A nanobody against a phage protein, one trial at a time

The starting design is a 116-residue nanobody (VHH) that sits against helices, strands and loops of its target, a phage protein.

Target sequence: MTRLPHSLEPKIIHKPRPTQDNPDARDACYIAAWREYDERGKCHFRSVVCSINKHGKLAAYTRTKKALLAAHKDCLDILVYMGRLNSIDLK

Starting design: EVQLVESGGGLVQAGGSLRLSCAASGSISSIYATGWYRQAPGKQRVVVASIDDGGTTRYSNSVKGRFTISRDNAKNTVYLQMNSLKPEDTAVYYCWLLDDLWRLYWGQGTQVTVSS

Predicted complex (target, then binder):
Amino acid sequence: MTRLPHSLEPKIIHKPRPTQDNPDARDACYIAAWREYDERGKCHFRSVVCSINKHGKLAAYTRTKKALLAAHKDCLDILVYMGRLNSIDLK
Amino acid sequence: EVQLVESGGGLVQAGGSLRLSCAASGSISSIYATGWYRQAPGKQRVVVASIDDGGTTRYSNSVKGRFTISRDNAKNTVYLQMNSLKPEDTAVYYCWLLDDLWRLYWGQGTQVTVSS
């Protein structure tokens, strides 16, 4: 069985967001993260982070999912064919 | 960087056979899967066959039982044996390679024309 390279699903992280009134405050965010090659062939880490506290859970998920799918747009049909994406995620 | 070169296309009568080859060269990192897709003029591409790193094959329903994908690791070459060809199989066939970063490579394509 071939190992999957990285997740095609955004995940939740919690980032410190200290304020004067609450120094332990944390910001719940969705993150989508992937790697890609530049024109010189060097591999770069990429991410999109969207605050759940600021935008709501659905909007944060949707923004990060769209960024992840856009980053892999050339192979989405192949990923659906391979069973690694649900075709409904493309709509 | 990876280069894929397809060959073996041509004109064949319905019911005939062709064998396509895809030679891979260059700096190939970890491969998740390789395979074939085809594209007819004015249509979206359609994945027809794949073979993963462990050798598991998959086929679209339209070619299952007629097409066979195989791999020769010593030659870095993937083959598509196409039997019982139909006019509906007429398309440009592209070999593709998907690596462990979900990066897709494809070649220039090879024309397959099936006459009635």

Numbering runs sequentially along each chain and follows no antibody scheme. In the binder's CDR3, W102 lies among target P5, H6, L8, H72, L79 and R84, while binder L101 and R103 meet target Y37. Binder W96, L98 and L104 together cover target C75 and I78. CDR1 rests on target M82, CDR2 holds target Y81, and framework R45 forms a salt bridge with target D77.

Every structure and binding effect described here is a computational prediction, not a measurement. Each trial alters the incumbent, the best design so far.

Trial 1. Q: Following a change of S to N at position 50, how does the binder compare with the incumbent? A: It is predicted to bind far worse, so the serine stays. This CDR2 residue lies against target Y81, and with asparagine the binder cannot be placed reliably. The larger amide may not fit so close to the target's ring.

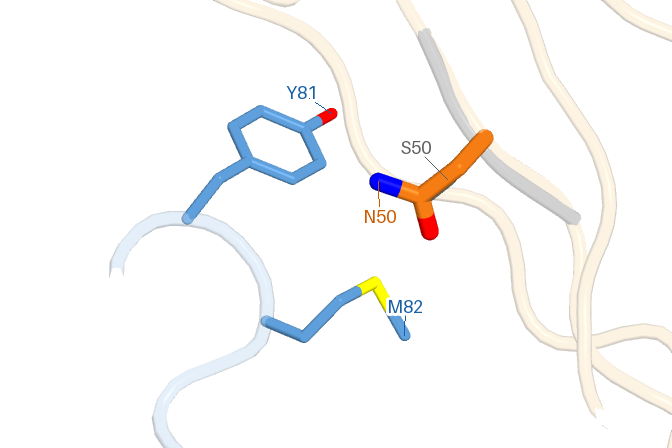
S to N at position 50, laid onto the earlier pose, with the old side chain gray, the new one orange, and target Y81 and M82 blue. These views use one predicted model apiece and draw its polar contacts as dashes; only those that persist from model to model count as bonds in the text.

Trial 2. Q: What does Y to H at position 32 do to affinity? A: It sharply reduces predicted affinity, and the change is dropped. The CDR1 tyrosine touches target T2, L4, M82 and R84, and hydrogen-bonds to that arginine. The variant has no dependable pose. A smaller, more polar ring may be a poor partner for the target's leucine and methionine.

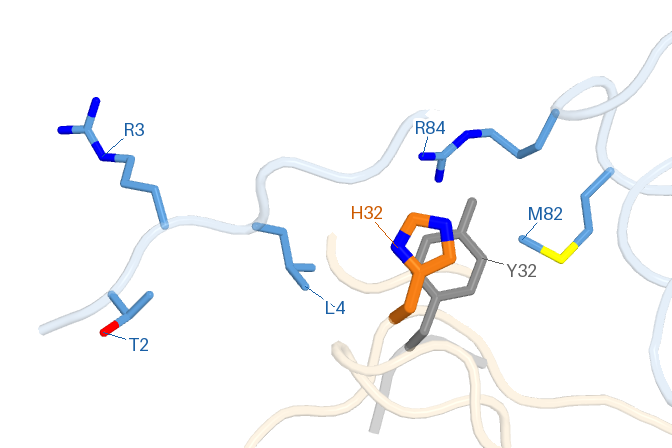
Y to H at position 32, with target T2, L4, M82 and R84.

Trial 3. Q: Gain, loss or no change from W to Y at position 102? A: A predicted gain, and the variant becomes the incumbent. Like tryptophan, tyrosine contacts target P5, H6, L8, H72 and L79 and hydrogen-bonds to the H6 backbone. Where tryptophan only leans on target R84, tyrosine forms a hydrogen bond. A ring tipped with a hydroxyl seems to suit this partly nonpolar, partly polar pocket.

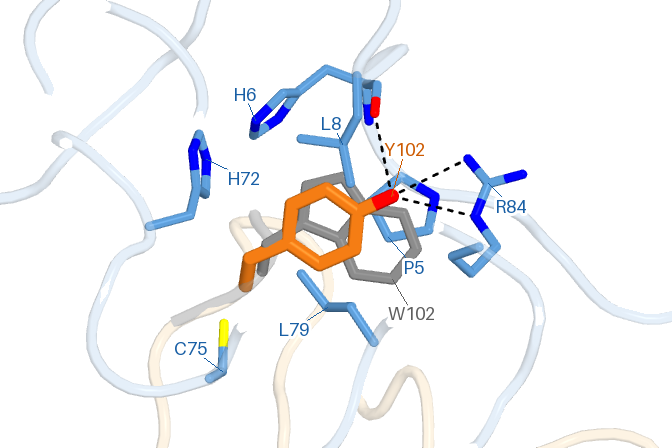
W to Y at position 102, with target P5, H6, L8, H72, L79 and R84.

Trial 4. Q: With D to N at position 52, how does binding compare? A: It is predicted to be comparable, and the incumbent stands. The CDR2 aspartate has no consistent target contact, and asparagine only grazes target T2. The negative charge appears to matter little here.

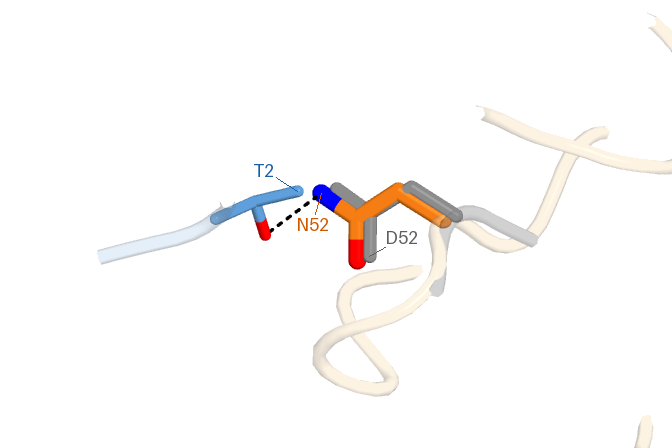
D to N at position 52, with target T2.

Trial 5. Q: What does Y to W at position 32 do to affinity? A: It leaves predicted affinity about the same, so tyrosine remains. In the incumbent, tyrosine lies against target L4, P5, M82 and R84. Tryptophan keeps these neighbors but lacks the hydrogen bond to R84. Broad aromatic coverage may matter more than that bond, or the larger ring may make up for it.

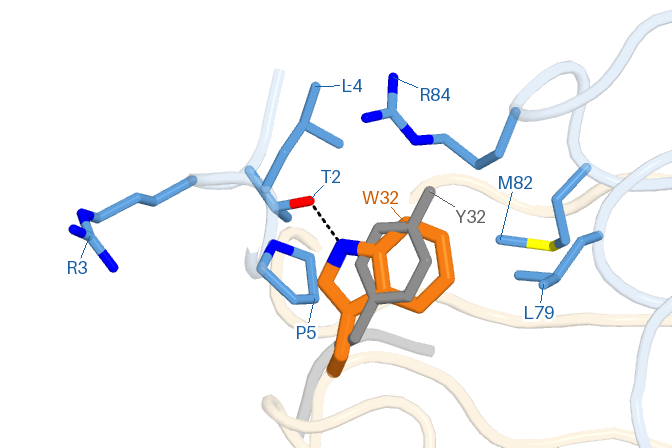
Y to W at position 32, with target L4, P5, M82 and R84.

Trial 6. Q: Gain, loss or no change from D to L at position 99 together with L to W at position 101? A: A predicted loss, and neither change is kept. Binder D99 brushes target Y37, whereas leucine finds no lasting partner. Binder L101 rests on target R35 and Y37, but tryptophan lies on target L4 and L8. Binder Y102 picks up R35 and Y37 while losing target P5 and its bond to the H6 backbone, and binder L98 leaves target C75. CDR3 seems to rearrange unfavorably, though this trial cannot assign that to either change.

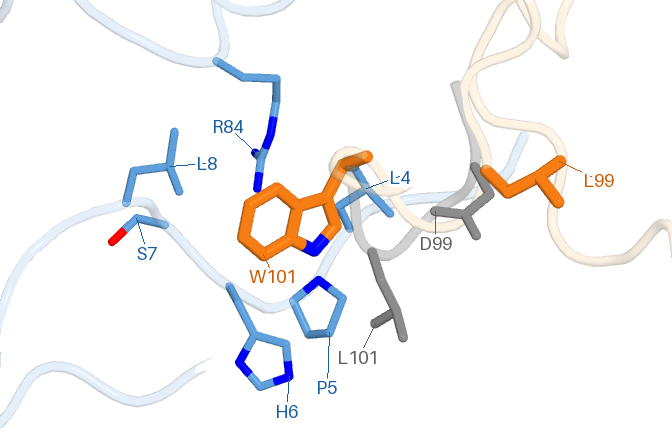
D to L at position 99 and L to W at position 101, with the old binder laid onto the new pose, near target L4, P5, H6 and L8.

Trial 7. Q: Following D to N at position 99 and L to P at position 104, how does the binder compare? A: It is predicted to bind better, and both changes enter the incumbent. Asparagine lightly touches target P5 as well as Y37. Proline keeps leucine's contact with target C75 and trades target I78 for D74, while binder Y102 loses its bond to the target H6 backbone. Proline may stiffen CDR3 usefully, or removing a charge may help, but the effects are not separated.

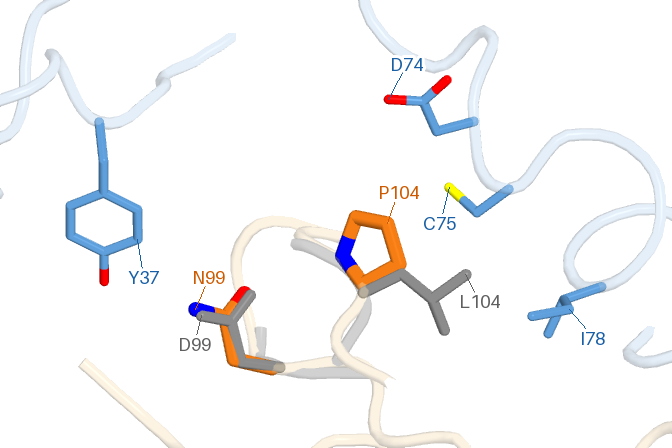
D to N at position 99 and L to P at position 104, with target Y37, D74, C75 and I78.

Trial 8. Q: What does P to T at position 104 do to affinity? A: It reduces computed affinity, so proline stays. Threonine still meets target D74 but loses C75. Binder Y102 gains a contact with target C75 and recovers its bond to the H6 backbone, without offsetting the loss. Proline's ring plausibly supplies both a close fit and a restrained backbone.

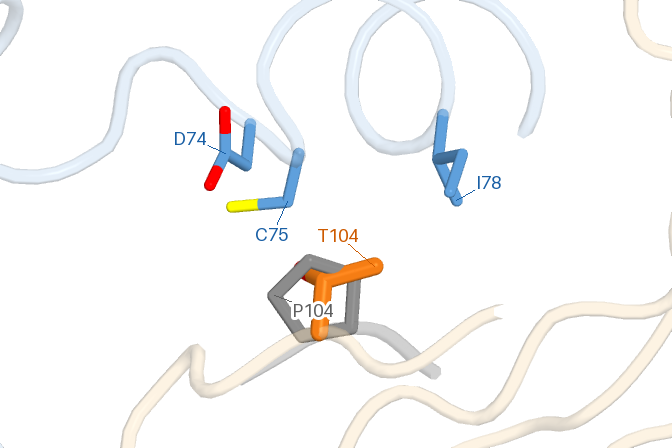
P to T at position 104, with target D74, C75 and I78.

Trial 9. Q: Gain, loss or no change from Y to P at position 32? A: A predicted loss, and the incumbent is unchanged. Proline maintains none of tyrosine's contacts with target L4, P5, M82 and R84, although binder I101's position, still leucine here, gains target E36. Proline is probably too short to span this patch. The contacts do not explain why histidine's predicted penalty is larger.

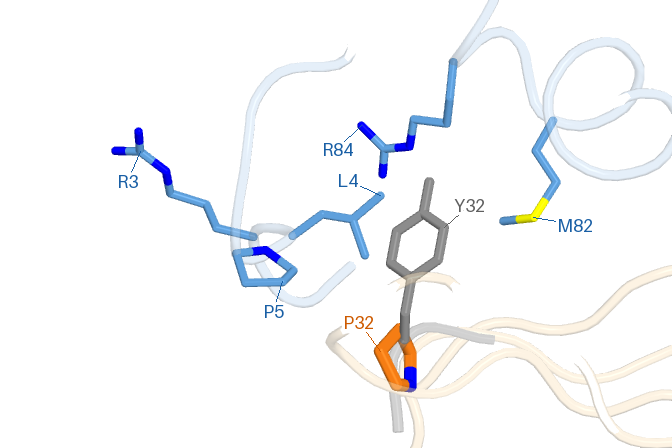
Y to P at position 32, with target L4, P5, M82 and R84.

Trial 10. Q: After Y to F at position 59, how does the binder compare? A: It is expected to bind comparably, and tyrosine is retained. Either residue in this CDR2 position hydrogen-bonds to target Y81 through its own backbone, which is presumably why removing the side-chain hydroxyl matters little.

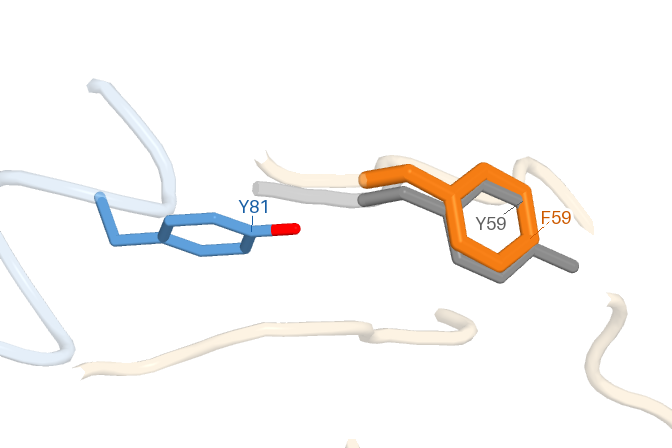
Y to F at position 59, with target Y81.

Trial 11. Q: What does N to L at position 99 do to affinity? A: It lowers predicted affinity, so asparagine stays. Its faint contacts with target P5 and Y37 disappear with leucine. Binder P104 also loses target D74, while binder L101 gains target H6. These shifts suggest that a small polar residue here helps set the shape of CDR3.

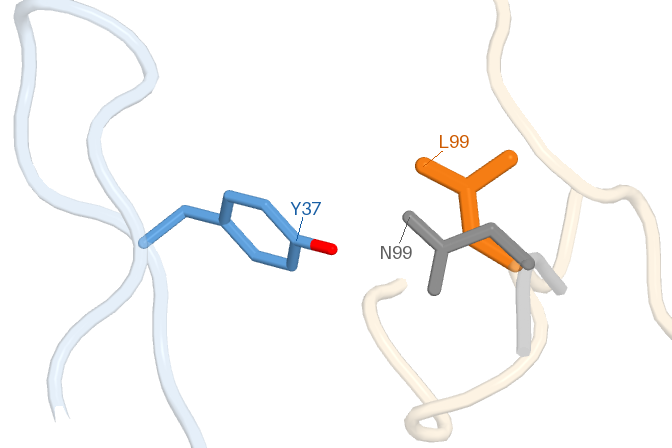
N to L at position 99, with target Y37.

Trial 12. Q: Gain, loss or no change from S to G at position 50? A: A computed loss, and serine remains. Serine sits against target Y81, whereas glycine only skims Y81 and M82. Binder V47, L98 and L101 gain target D77, L79 and H6 respectively, but binder P104 loses target D74. Taken with the asparagine result, this suggests a space that needs a side chain yet accepts only a small one.

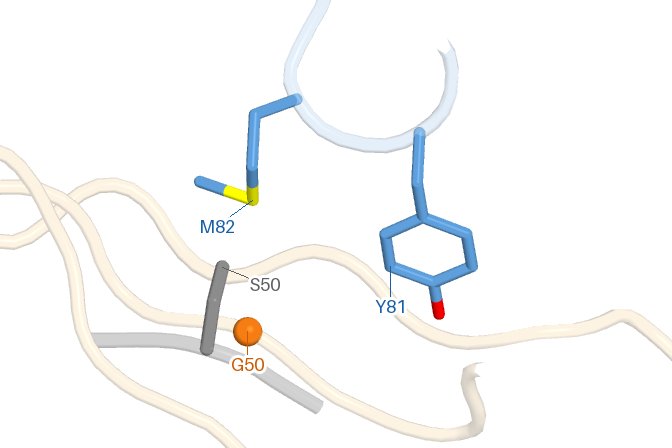
S to G at position 50, with target Y81 and M82.

Trial 13. Q: Following L to R at position 98, how does binding compare? A: It is predicted to be far worse, and the change is discarded. Leucine covers target C75 and I78, while the arginine variant yields no trustworthy pose. Pressing a long, charged side chain against this nonpolar surface is probably costly.

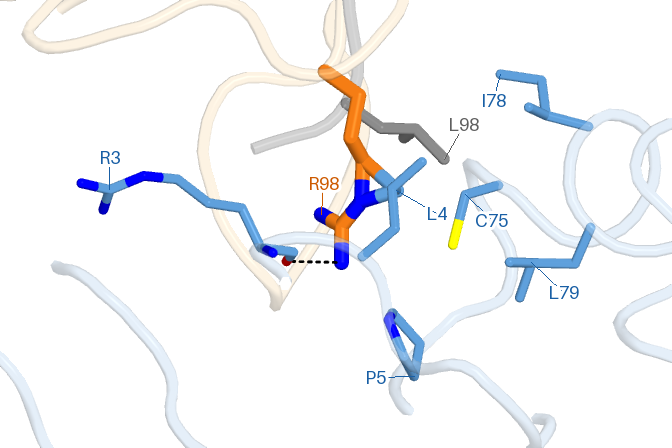
L to R at position 98, with target C75, I78 and L79.

Trial 14. Q: What does L to Y at position 98 do to affinity? A: It greatly reduces predicted affinity, so leucine stays on target C75 and I78. Again the variant's placement is uncertain. Tyrosine is neutral, so charge cannot account for both results at this position. Its bulky, rigid ring may exceed the space available.

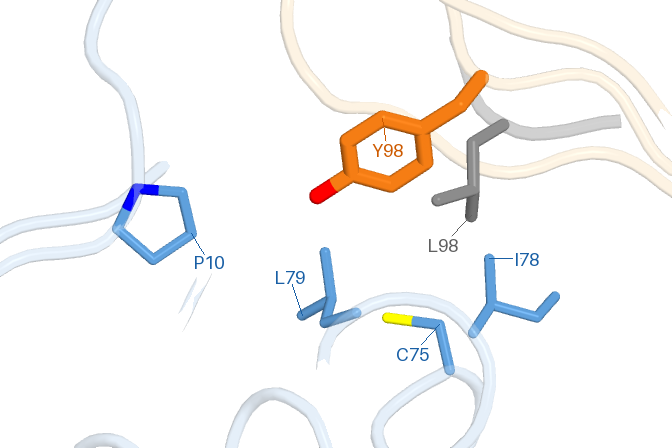
L to Y at position 98, with target P10, C75, I78 and L79.

Trial 15. Q: Gain, loss or no change from L to I at position 101? A: A predicted gain, giving a new incumbent. Isoleucine keeps leucine's contacts with target R35 and Y37 and adds E36, while binder N99 now hydrogen-bonds to target Y37. Branching closer to the backbone may fit this target strand better and bring the nearby asparagine into position.

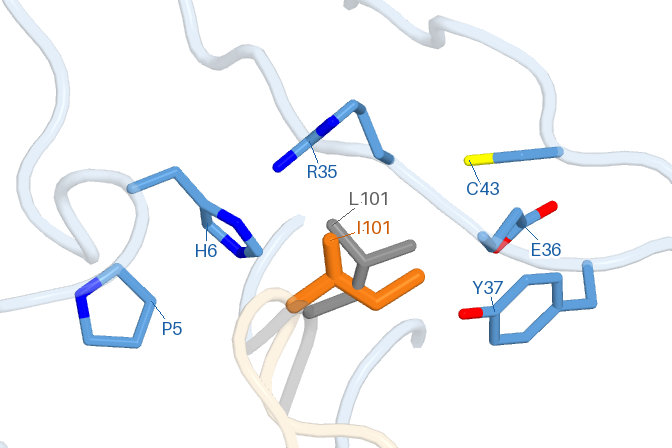
L to I at position 101, with target R35, E36 and Y37.

Trial 16. Q: With S to N at position 30, how does the binder compare? A: Its predicted binding is much the same, and serine is kept. This CDR1 serine only just reaches target R3, and asparagine makes no persistent contact. The position seems too peripheral for the exchange to matter.

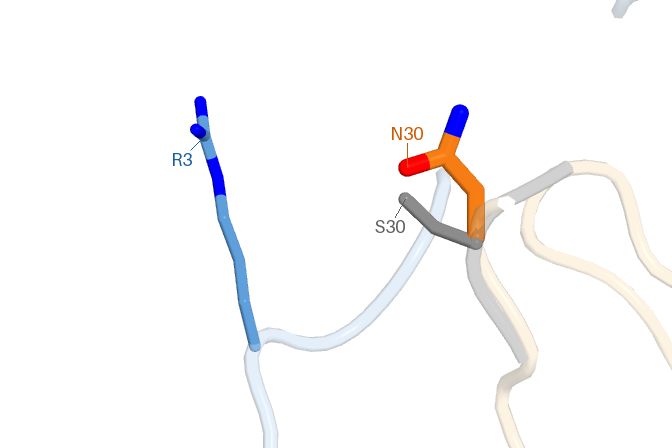
S to N at position 30, with target R3.

Trial 17. Q: What does Y to A at position 105 do to affinity? A: It reduces predicted affinity, so tyrosine stays. Tyrosine makes only glancing contact with target Y37, and alanine has no stable contact. Elsewhere, binder Y32, I101 and P104 lose target L4, E36 and D74 respectively. The ring may therefore support the binding loops indirectly.

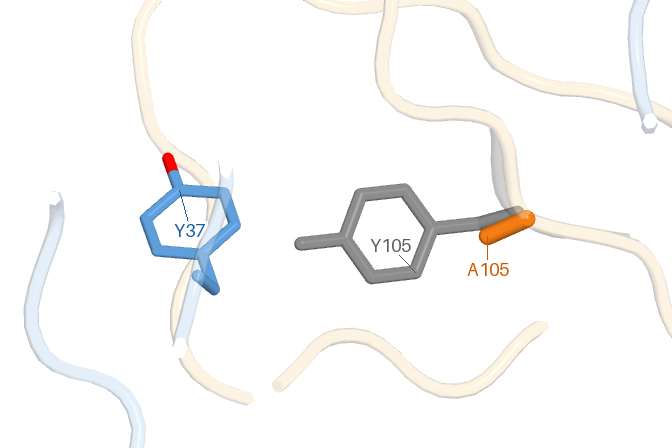
Y to A at position 105, with target Y37.

The best design overall comes from trial 15 and is predicted, with a confidently modelled interface, to bind far better than the start. It carries D to N at position 99, L to I at position 101, W to Y at position 102 and L to P at position 104, all in CDR3.

Final design: EVQLVESGGGLVQAGGSLRLSCAASGSISSIYATGWYRQAPGKQRVVVASIDDGGTTRYSNSVKGRFTISRDNAKNTVYLQMNSLKPEDTAVYYCWLLNDIYRPYWGQGTQVTVSS

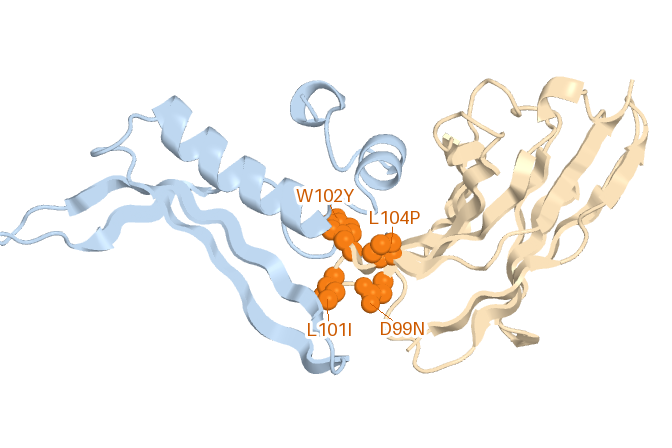
The final complex, with the target pale blue, the binder pale orange and the side chains that differ from the start as orange spheres.

Against this target, the predictions favor a closely fitted CDR3. They prefer tyrosine at binder position 102 for the pocket around target P5, L8, L79 and R84, and a compact aliphatic leucine at 98 for target C75 and I78. Isoleucine at 101 and polar asparagine at 99 suit the strand bearing target Y37, while proline at 104 suits target D74 and C75.

Elsewhere in the binder, they favor a large aromatic at 32, a small serine at 50 and keeping tyrosine at 105. The salt bridge from binder R45 to target D77 and the backbone bonds from binder R58 and Y59 to target Y81 appear in both the starting and final designs, though their contribution is untested. The conservative changes tried at binder positions 30, 52 and 59 make little predicted difference.

The predictions weigh most heavily against histidine at binder position 32, asparagine at 50, and arginine or tyrosine at 98. They also disfavor proline at 32, glycine at 50, leucine at 99, threonine at 104 and alanine at 105.